The target is a DNA-binding protein from Cyanobacteriota.

Target sequence: MDTQFCTKKSLCKATGLSNSTFKKYRLQGAWIEGIHWQRVNSRCVLYNLSLILDWLANRSQPEHHQKAIDFYVRSLPSNQGRRKA

Starting minibinder sequence: SVYLSRRYRRLIRRIRRTIRRLERAGKVSPLLESLRHTVDRAARSPSVSRRILRARARFYEAQ

A model of the two together, with the target as the first chain:
Amino acid sequence: MDTQFCTKKSLCKATGLSNSTFKKYRLQGAWIEGIHWQRVNSRCVLYNLSLILDWLANRSQPEHHQKAIDFYVRSLPSNQGRRKA
Amino acid sequence: SVYLSRRYRRLIRRIRRTIRRLERAGKVSPLLESLRHTVDRAARSPSVSRRILRARARFYEAQ
Repeated sequence: MDTQFCTKKSLCKATGLSNSTFKKYRLQGAWIEGIHWQRVNSRCVLYNLSLILDWLANRSQPEHHQKAIDFYVRSLPSNQGRRKA
Repeated sequence: SVYLSRRYRRLIRRIRRTIRRLERAGKVSPLLESLRHTVDRAARSPSVSRRILRARARFYEAQ
């Protein structure tokens, strides 16, 4: 079964980066909660593998990654008129 | 470009094949379009590491 989110172990394997690097990017705001990562509980964070790989590929072109974020967010079922505030 | 390694060019061709497969299957997405942009840029200059490109190839091949 293919999902958009993965464990820190899978992300380490795919990127070659460390968990401490992921924590840094989360805390510094480079990765946005609910977009690049989500907290499942006090000890478990999941990562949007495809979007993080896009961020890593476009570090010098942040406007390109913002387009990927915008398209991803617009495509989510929860953002397509399911509930109006 | 003549300055890209054989491994790098092979990886780009691998990713382009996957993009075409997904497009023919109607599985387009904004991230797939971003991948196309990244690959076209990487084909002109190796600005993205092979590890990141390989990880993206594996991700989309599983789609």

Every structure and outcome here comes from computation, not from measurement.

What happens in the first trial, Leu31Met/Leu35Ile/Thr38Ala, all in the binder's second helix? The variant is predicted to be a far weaker binder than the starting design. Leu31 originally rests against the target's Ser50, Leu51, Asp54 and Ala68, Leu35 makes no lasting contact, and Thr38 only grazes target Ala57 and Asn58. The variant has no reliable modelled placement, and this trial alone cannot apportion the blame.

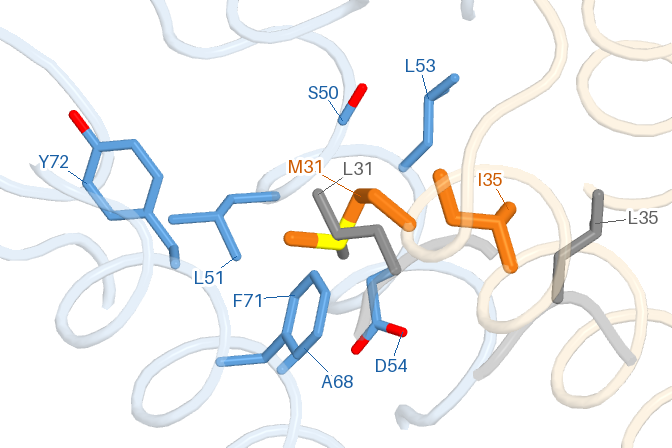
Leu31Met and Leu35Ile near target Ser50, Leu51, Asp54 and Phe71, with old side chains gray, new ones orange and target residues blue. These views use one predicted model apiece and draw its polar contacts as dashes; the text follows the consensus of the predictions, so the two can differ.

How does Thr38Ala fare by itself on the starting design? The calculation strongly disfavors it. Alanine removes a hydroxyl and a methyl group from beside target Ala57 and Asn58, and the complex can no longer be modelled with confidence. Threonine's faint contacts do not explain so large an effect.

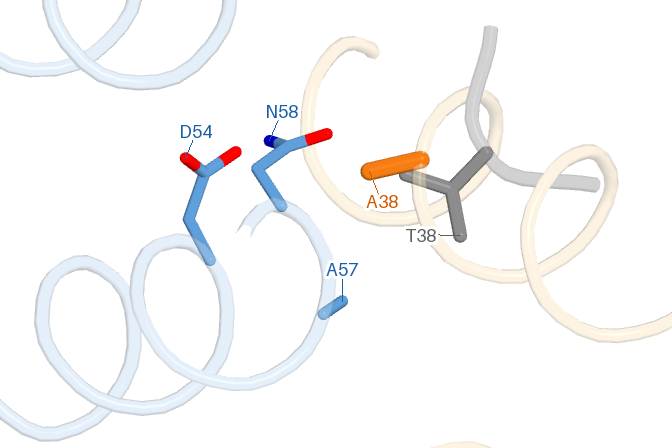
Thr38Ala beside target Asp54, Ala57 and Asn58.

And Leu35Ile alone? It is predicted to be very harmful, so the starting design remains the running best. Binder Leu35 has no consistent partner on the target, yet its isomer leaves the binding arrangement uncertain. Isoleucine branches closer to the backbone and might disturb the helix or its packing, but that is conjecture.

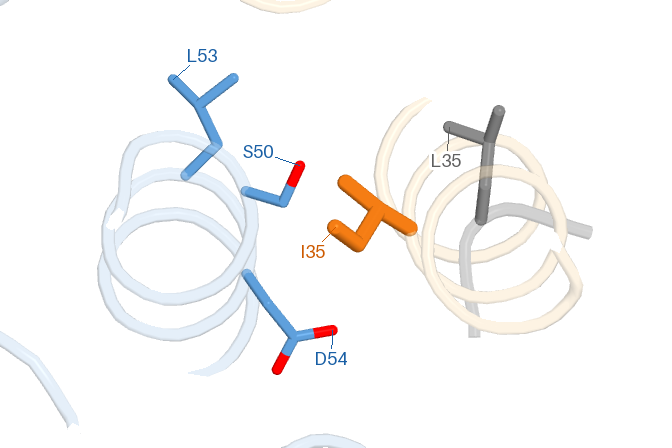
Leu35Ile with target Ser50, Leu53 and Asp54.

What comes of Pro30Tyr/Ser34Tyr/Phe59Tyr, spanning the binder's second and third helices? The result is a much poorer predicted binder and is set aside. Before the change, Pro30 lies against target Phe71, Ser34 hydrogen-bonds to target Asp54, and Phe59 covers target Leu49 and Ser50. Afterward no dependable arrangement emerges. Rings replacing compact residues could crowd the interface, though no single mutation can be held responsible.

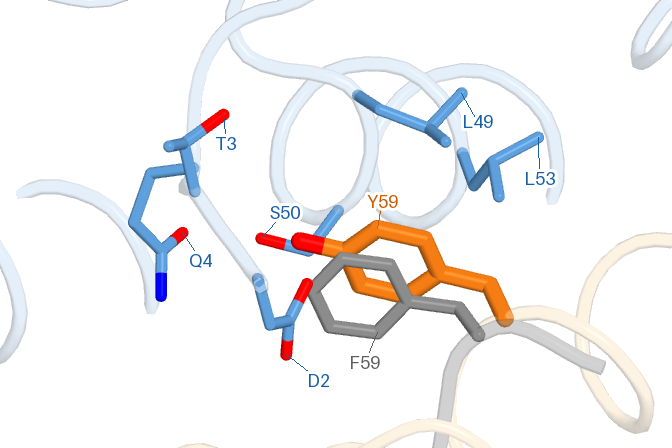
Phe59Tyr, laid onto the earlier design's pose, near target Gln4, Leu49, Ser50 and Leu53.

What does Val28Ala do, in the loop before the binder's second helix? It is predicted to be helpful, and the variant becomes the running best. Neither valine nor alanine holds a contact with the target, so contacts offer no explanation. The smaller side chain may let the loop or the adjoining helix settle differently.

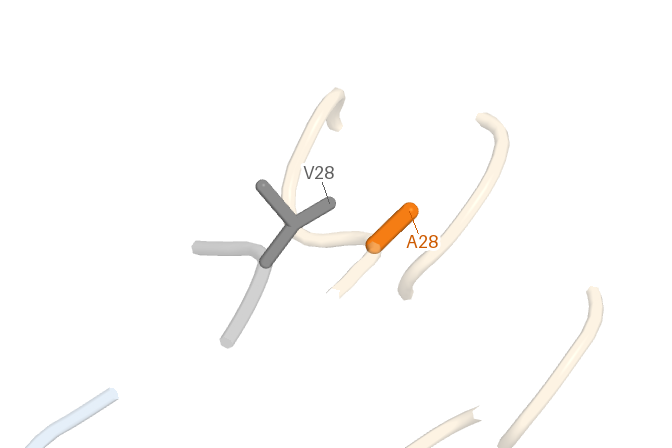
Val28Ala, with no target residue close enough to be drawn.

With Ala28 in place, how does Leu31Met/Arg50Ala/Arg56Leu compare? The calculation favors it, and all three mutations are carried forward. In the previous running best, Leu31 touches target Met1 and Asp54; the flexible methionine instead reaches Ser50, Leu51, Ala68 and Phe71, a largely nonpolar patch. In the binder's third helix, position 50 stays clear of the target either way. Leu56 retains arginine's contact with target Leu53 but gives up the salt bridge to Asp54. That bridge appears dispensable in this combination, but the credit belongs to the set.

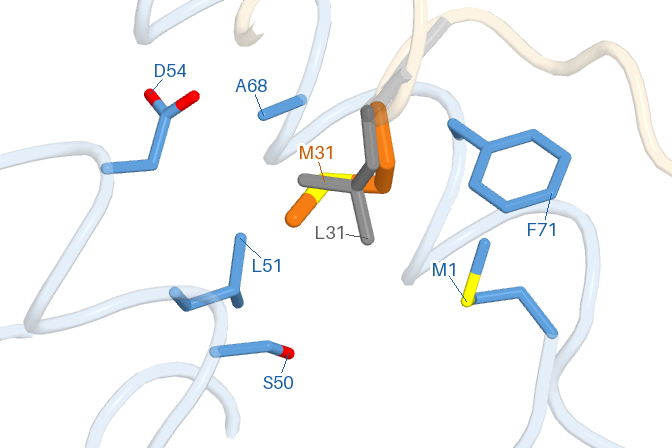
Leu31Met among target Met1, Ser50, Leu51, Asp54, Ala68 and Phe71.

What is the effect of Ala55Leu, in the binder's third helix? This variant is expected to be a weaker binder than the running best. Alanine nestles against target Ala14 and Leu53, whereas leucine meets Thr15 instead. Binder Ser29 and Met31 gain contacts with target Asp2, and Met31 with Asp54, but binder His37 loses its hydrogen bond to target His64, and binder Arg51 its hold on Lys13 and Thr15. The larger side chain probably fails to fit and shifts the binder.

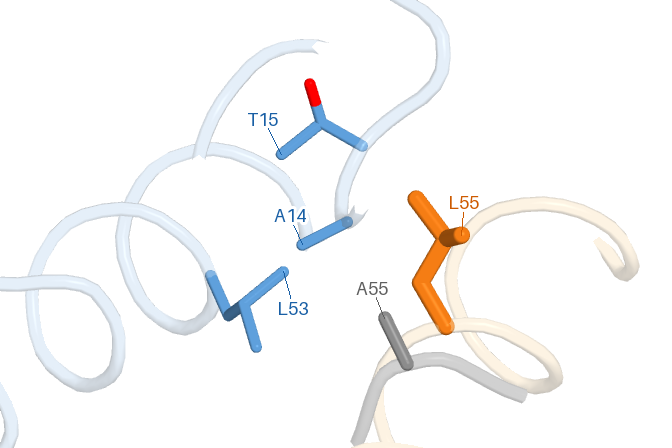
Ala55Leu beside target Ala14, Thr15 and Leu53.

Where does Pro30Lys/Arg41Ile/Val48Leu leave the design? It is heavily disfavored by the calculation, which finds no trustworthy placement. In the running best, Pro30 meets target Phe71, and Val48, in a binder loop, meets target Ala57. Arg41, in the second helix, hydrogen-bonds to the target's Ala57 backbone and Asn58 while lying along Gln61. Isoleucine's side chain cannot make those bonds, a plausible cost, although the other mutations may contribute.

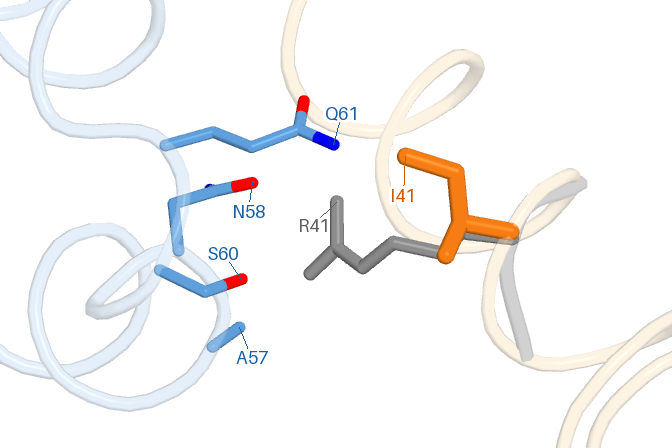
Arg41Ile, laid onto the earlier design's pose, near target Ala57, Asn58, Ser60 and Gln61.

What about Arg41Glu on its own? The charge reversal gives a far poorer predicted binder. Glutamate forms a hydrogen bond to target Gln61, but arginine's bonds to the Ala57 backbone and Asn58 disappear. This spot, at the end of a target helix, seems to need a long hydrogen-bond donor; glutamate is shorter, and its carboxylate can only accept.

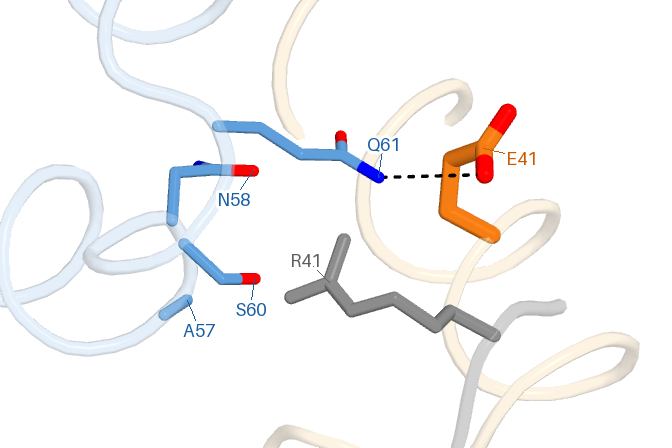
Arg41Glu with target Ala57, Asn58, Ser60 and Gln61.

How does Ala55Asn compare with the running best? It is predicted to be severely harmful. Asparagine keeps alanine's contacts with target Ala14 and Leu53 and adds a hydrogen bond to the Ala14 backbone. Binder Arg51 and Ile52 pick up contacts too, while binder Phe59 leaves target Leu49. Taken with the leucine result, this suggests a cramped, nonpolar site, where burying an amide costs more than its bond repays.

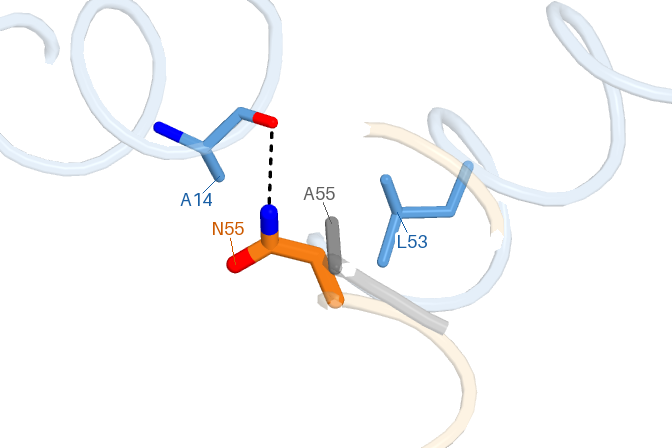
Ala55Asn against target Ala14 and Leu53.

What follows from Met31Phe? The calculation disfavors the mutation. The ring preserves methionine's contacts with target Leu51, Ala68 and Phe71 but exchanges Ser50 for Met1. Meanwhile, the hydrogen bond to target His64 passes from binder His37 to Ser34. A broad, rigid ring may adapt to this patch less well than an aliphatic chain.

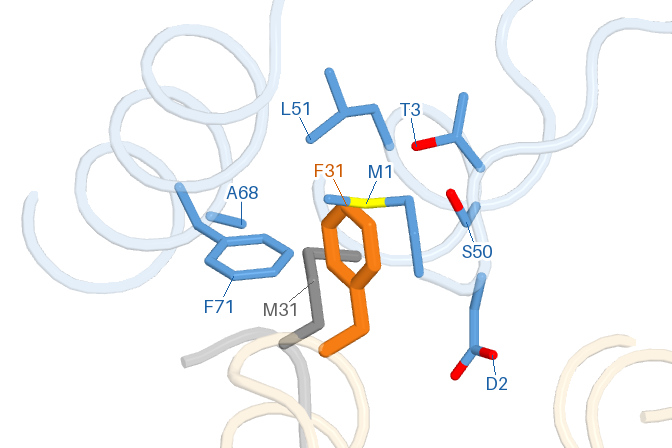
Met31Phe among target Met1, Ser50, Leu51, Ala68 and Phe71.

What does Thr38Ala do on the present running best, which carries Ala28, Met31, Ala50 and Leu56? Here it is expected to give a stronger binder, and it is kept. Threonine in this background hydrogen-bonds to target Asn58; alanine gives that up and sits against target Ala57. Close methyl-to-methyl packing may suit the binder's current seating. Because the same mutation was strongly disfavored in the starting design, its value evidently depends on the surrounding sequence.

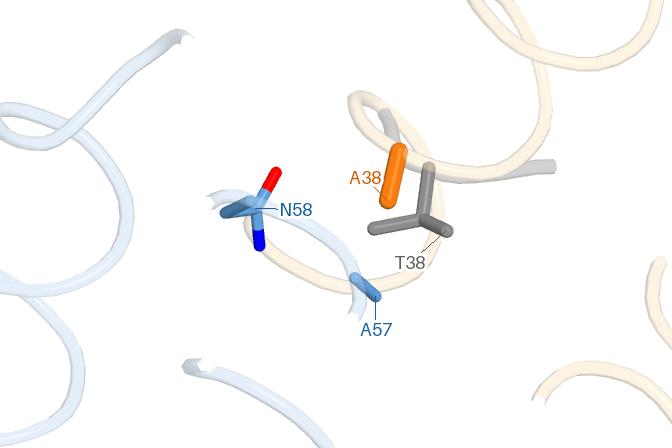
Thr38Ala beside target Ala57 and Asn58.

With Ala38 adopted, how does Leu56Tyr fare? A much weaker binder is predicted. Leucine simply leans on target Leu53, while tyrosine also touches Ala57 and hydrogen-bonds to the backbone of Leu53 and Asp54. Binder Ile52 moves from target Leu56 to Leu53. The added contacts do not account for the decline, though a stiff ring might wedge the helices out of position where leucine or flexible arginine would not.

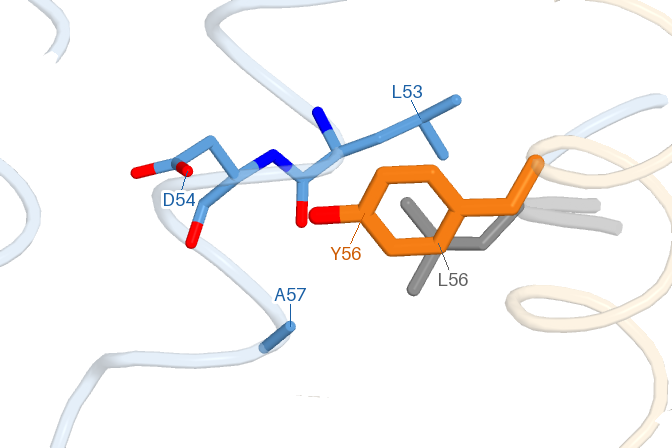
Leu56Tyr with target Leu53, Asp54 and Ala57.

What is the outcome of Arg51Leu, in the binder's third helix? It is predicted to be harmful. Arginine hydrogen-bonds to the backbone of target Lys13 and stretches across Thr15 and Gly16. Leucine retains only Thr15, and binder Phe59 loses touch with target Gln4. As at position 41, a long donor reaching the backbone near the end of a target helix appears valuable.

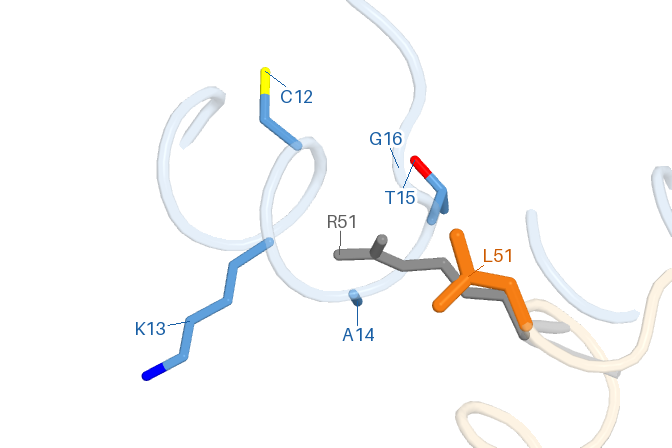
Arg51Leu near target Lys13, Ala14, Thr15 and Gly16.

What happens when Met31Leu restores the original residue? The reversal is predicted to be harmless, scarcely differing from the running best, which keeps methionine. Leucine touches target Asp54 rather than Ser50, Leu51, Ala68 and Phe71. Methionine's wider reach thus brings no clear advantage in this background, which cautions against crediting it alone for the earlier three-mutation gain.

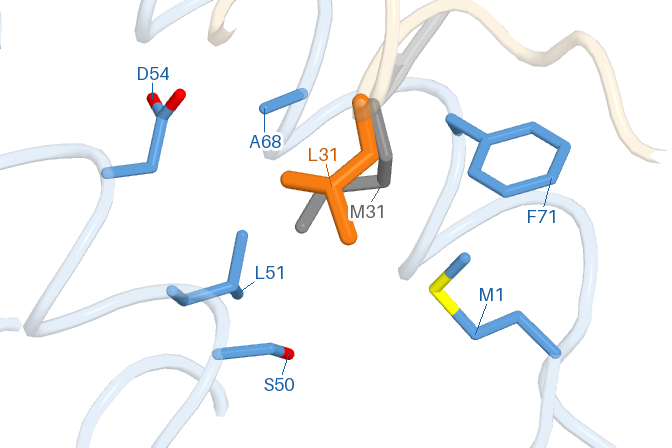
Met31Leu with target Ser50, Leu51, Asp54, Ala68 and Phe71.

How does the design respond to Pro30Glu/Arg41Thr/Ile52Pro? The calculation disfavors it sharply and yields no credible complex. The mutations replace Pro30 against target Phe71, Arg41 with its bonds to target Ala57 and Asn58, and Ile52 against target Thr15 and Leu56. Threonine lacks arginine's reach, and proline could distort the binder's third helix, but these effects cannot be separated.

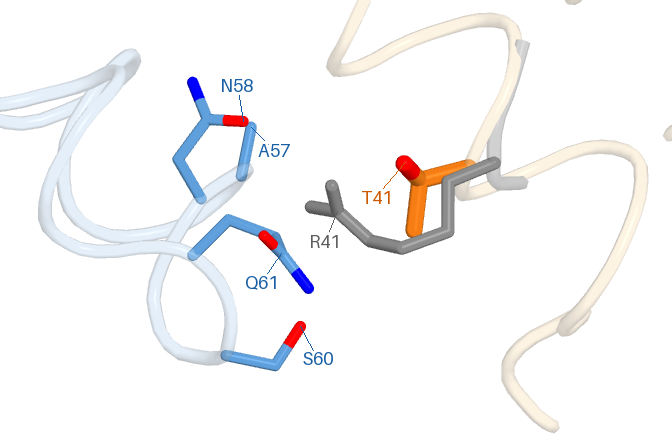
Arg41Thr, laid onto the earlier design's pose, near target Ala57, Asn58, Ser60 and Gln61.

And what of Met31Glu? It makes a far poorer predicted binder, with no well-defined position on the target. A carboxylate now replaces the nonpolar chain that lay among target Ser50, Leu51, Ala68 and Phe71. Burying a charge there, close to the acidic target Asp54, is probably costly.

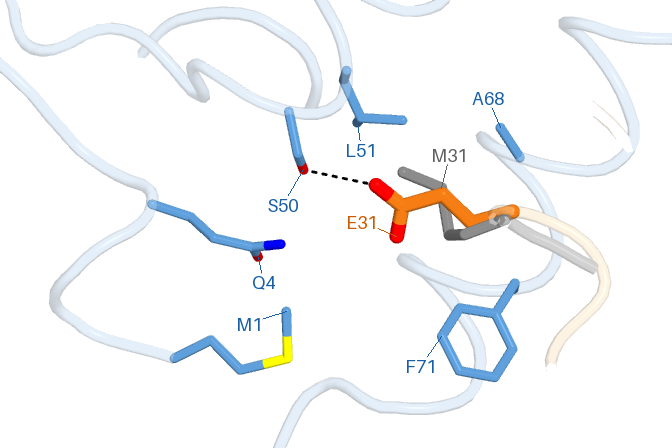
Met31Glu among target Ser50, Leu51, Ala68 and Phe71.

The best design overall carries Val28Ala/Leu31Met/Thr38Ala/Arg50Ala/Arg56Leu. It is predicted to be a far better binder than the start, with a confidently modelled interface.

Final minibinder sequence: SVYLSRRYRRLIRRIRRTIRRLERAGKASPMLESLRHAVDRAARSPSVSARILRALARFYEAQ

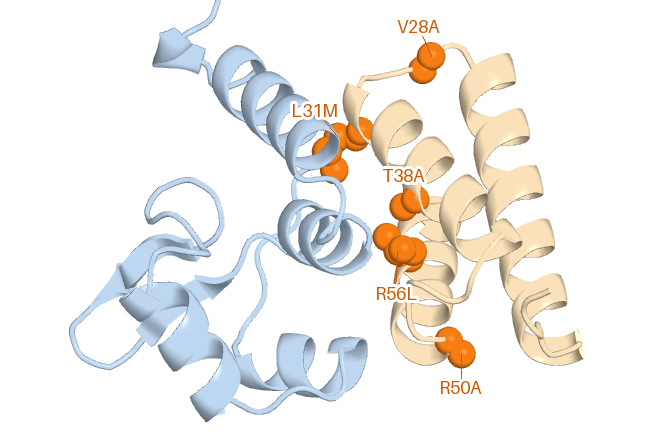
The whole final complex, with the target pale blue, the binder pale orange and the side chains that differ from the start as orange spheres.

For this target, the predictions favor a binder whose second and third helices offer well-fitted nonpolar side chains, flanked by long hydrogen-bond donors. Binder Arg41 reaches the target's Ala57 backbone and Asn58, and binder Arg51 the Lys13 backbone. Position 31 suits methionine or leucine, position 55 needs to stay as small as alanine against target Ala14 and Leu53, and leucine serves at 56. Alanine is favored at 28, away from the target, and at 38 only with the earlier accepted mutations in place.

Binder Pro30, Ser34, His37, Val48, Ile52 and Phe59 also carry the modelled interface, with Ser34 bonding to target Asp54 and Asn58 and the rest supplying packing. None was varied alone, so their best side chains remain open. The predictions argue against glutamate or phenylalanine at 31, isoleucine at 35 in the starting design, leucine or asparagine at 55, tyrosine at 56, and giving up either Arg41 or Arg51. They consistently suggest that a new hydrogen bond is worth little if the side chain making it fits poorly.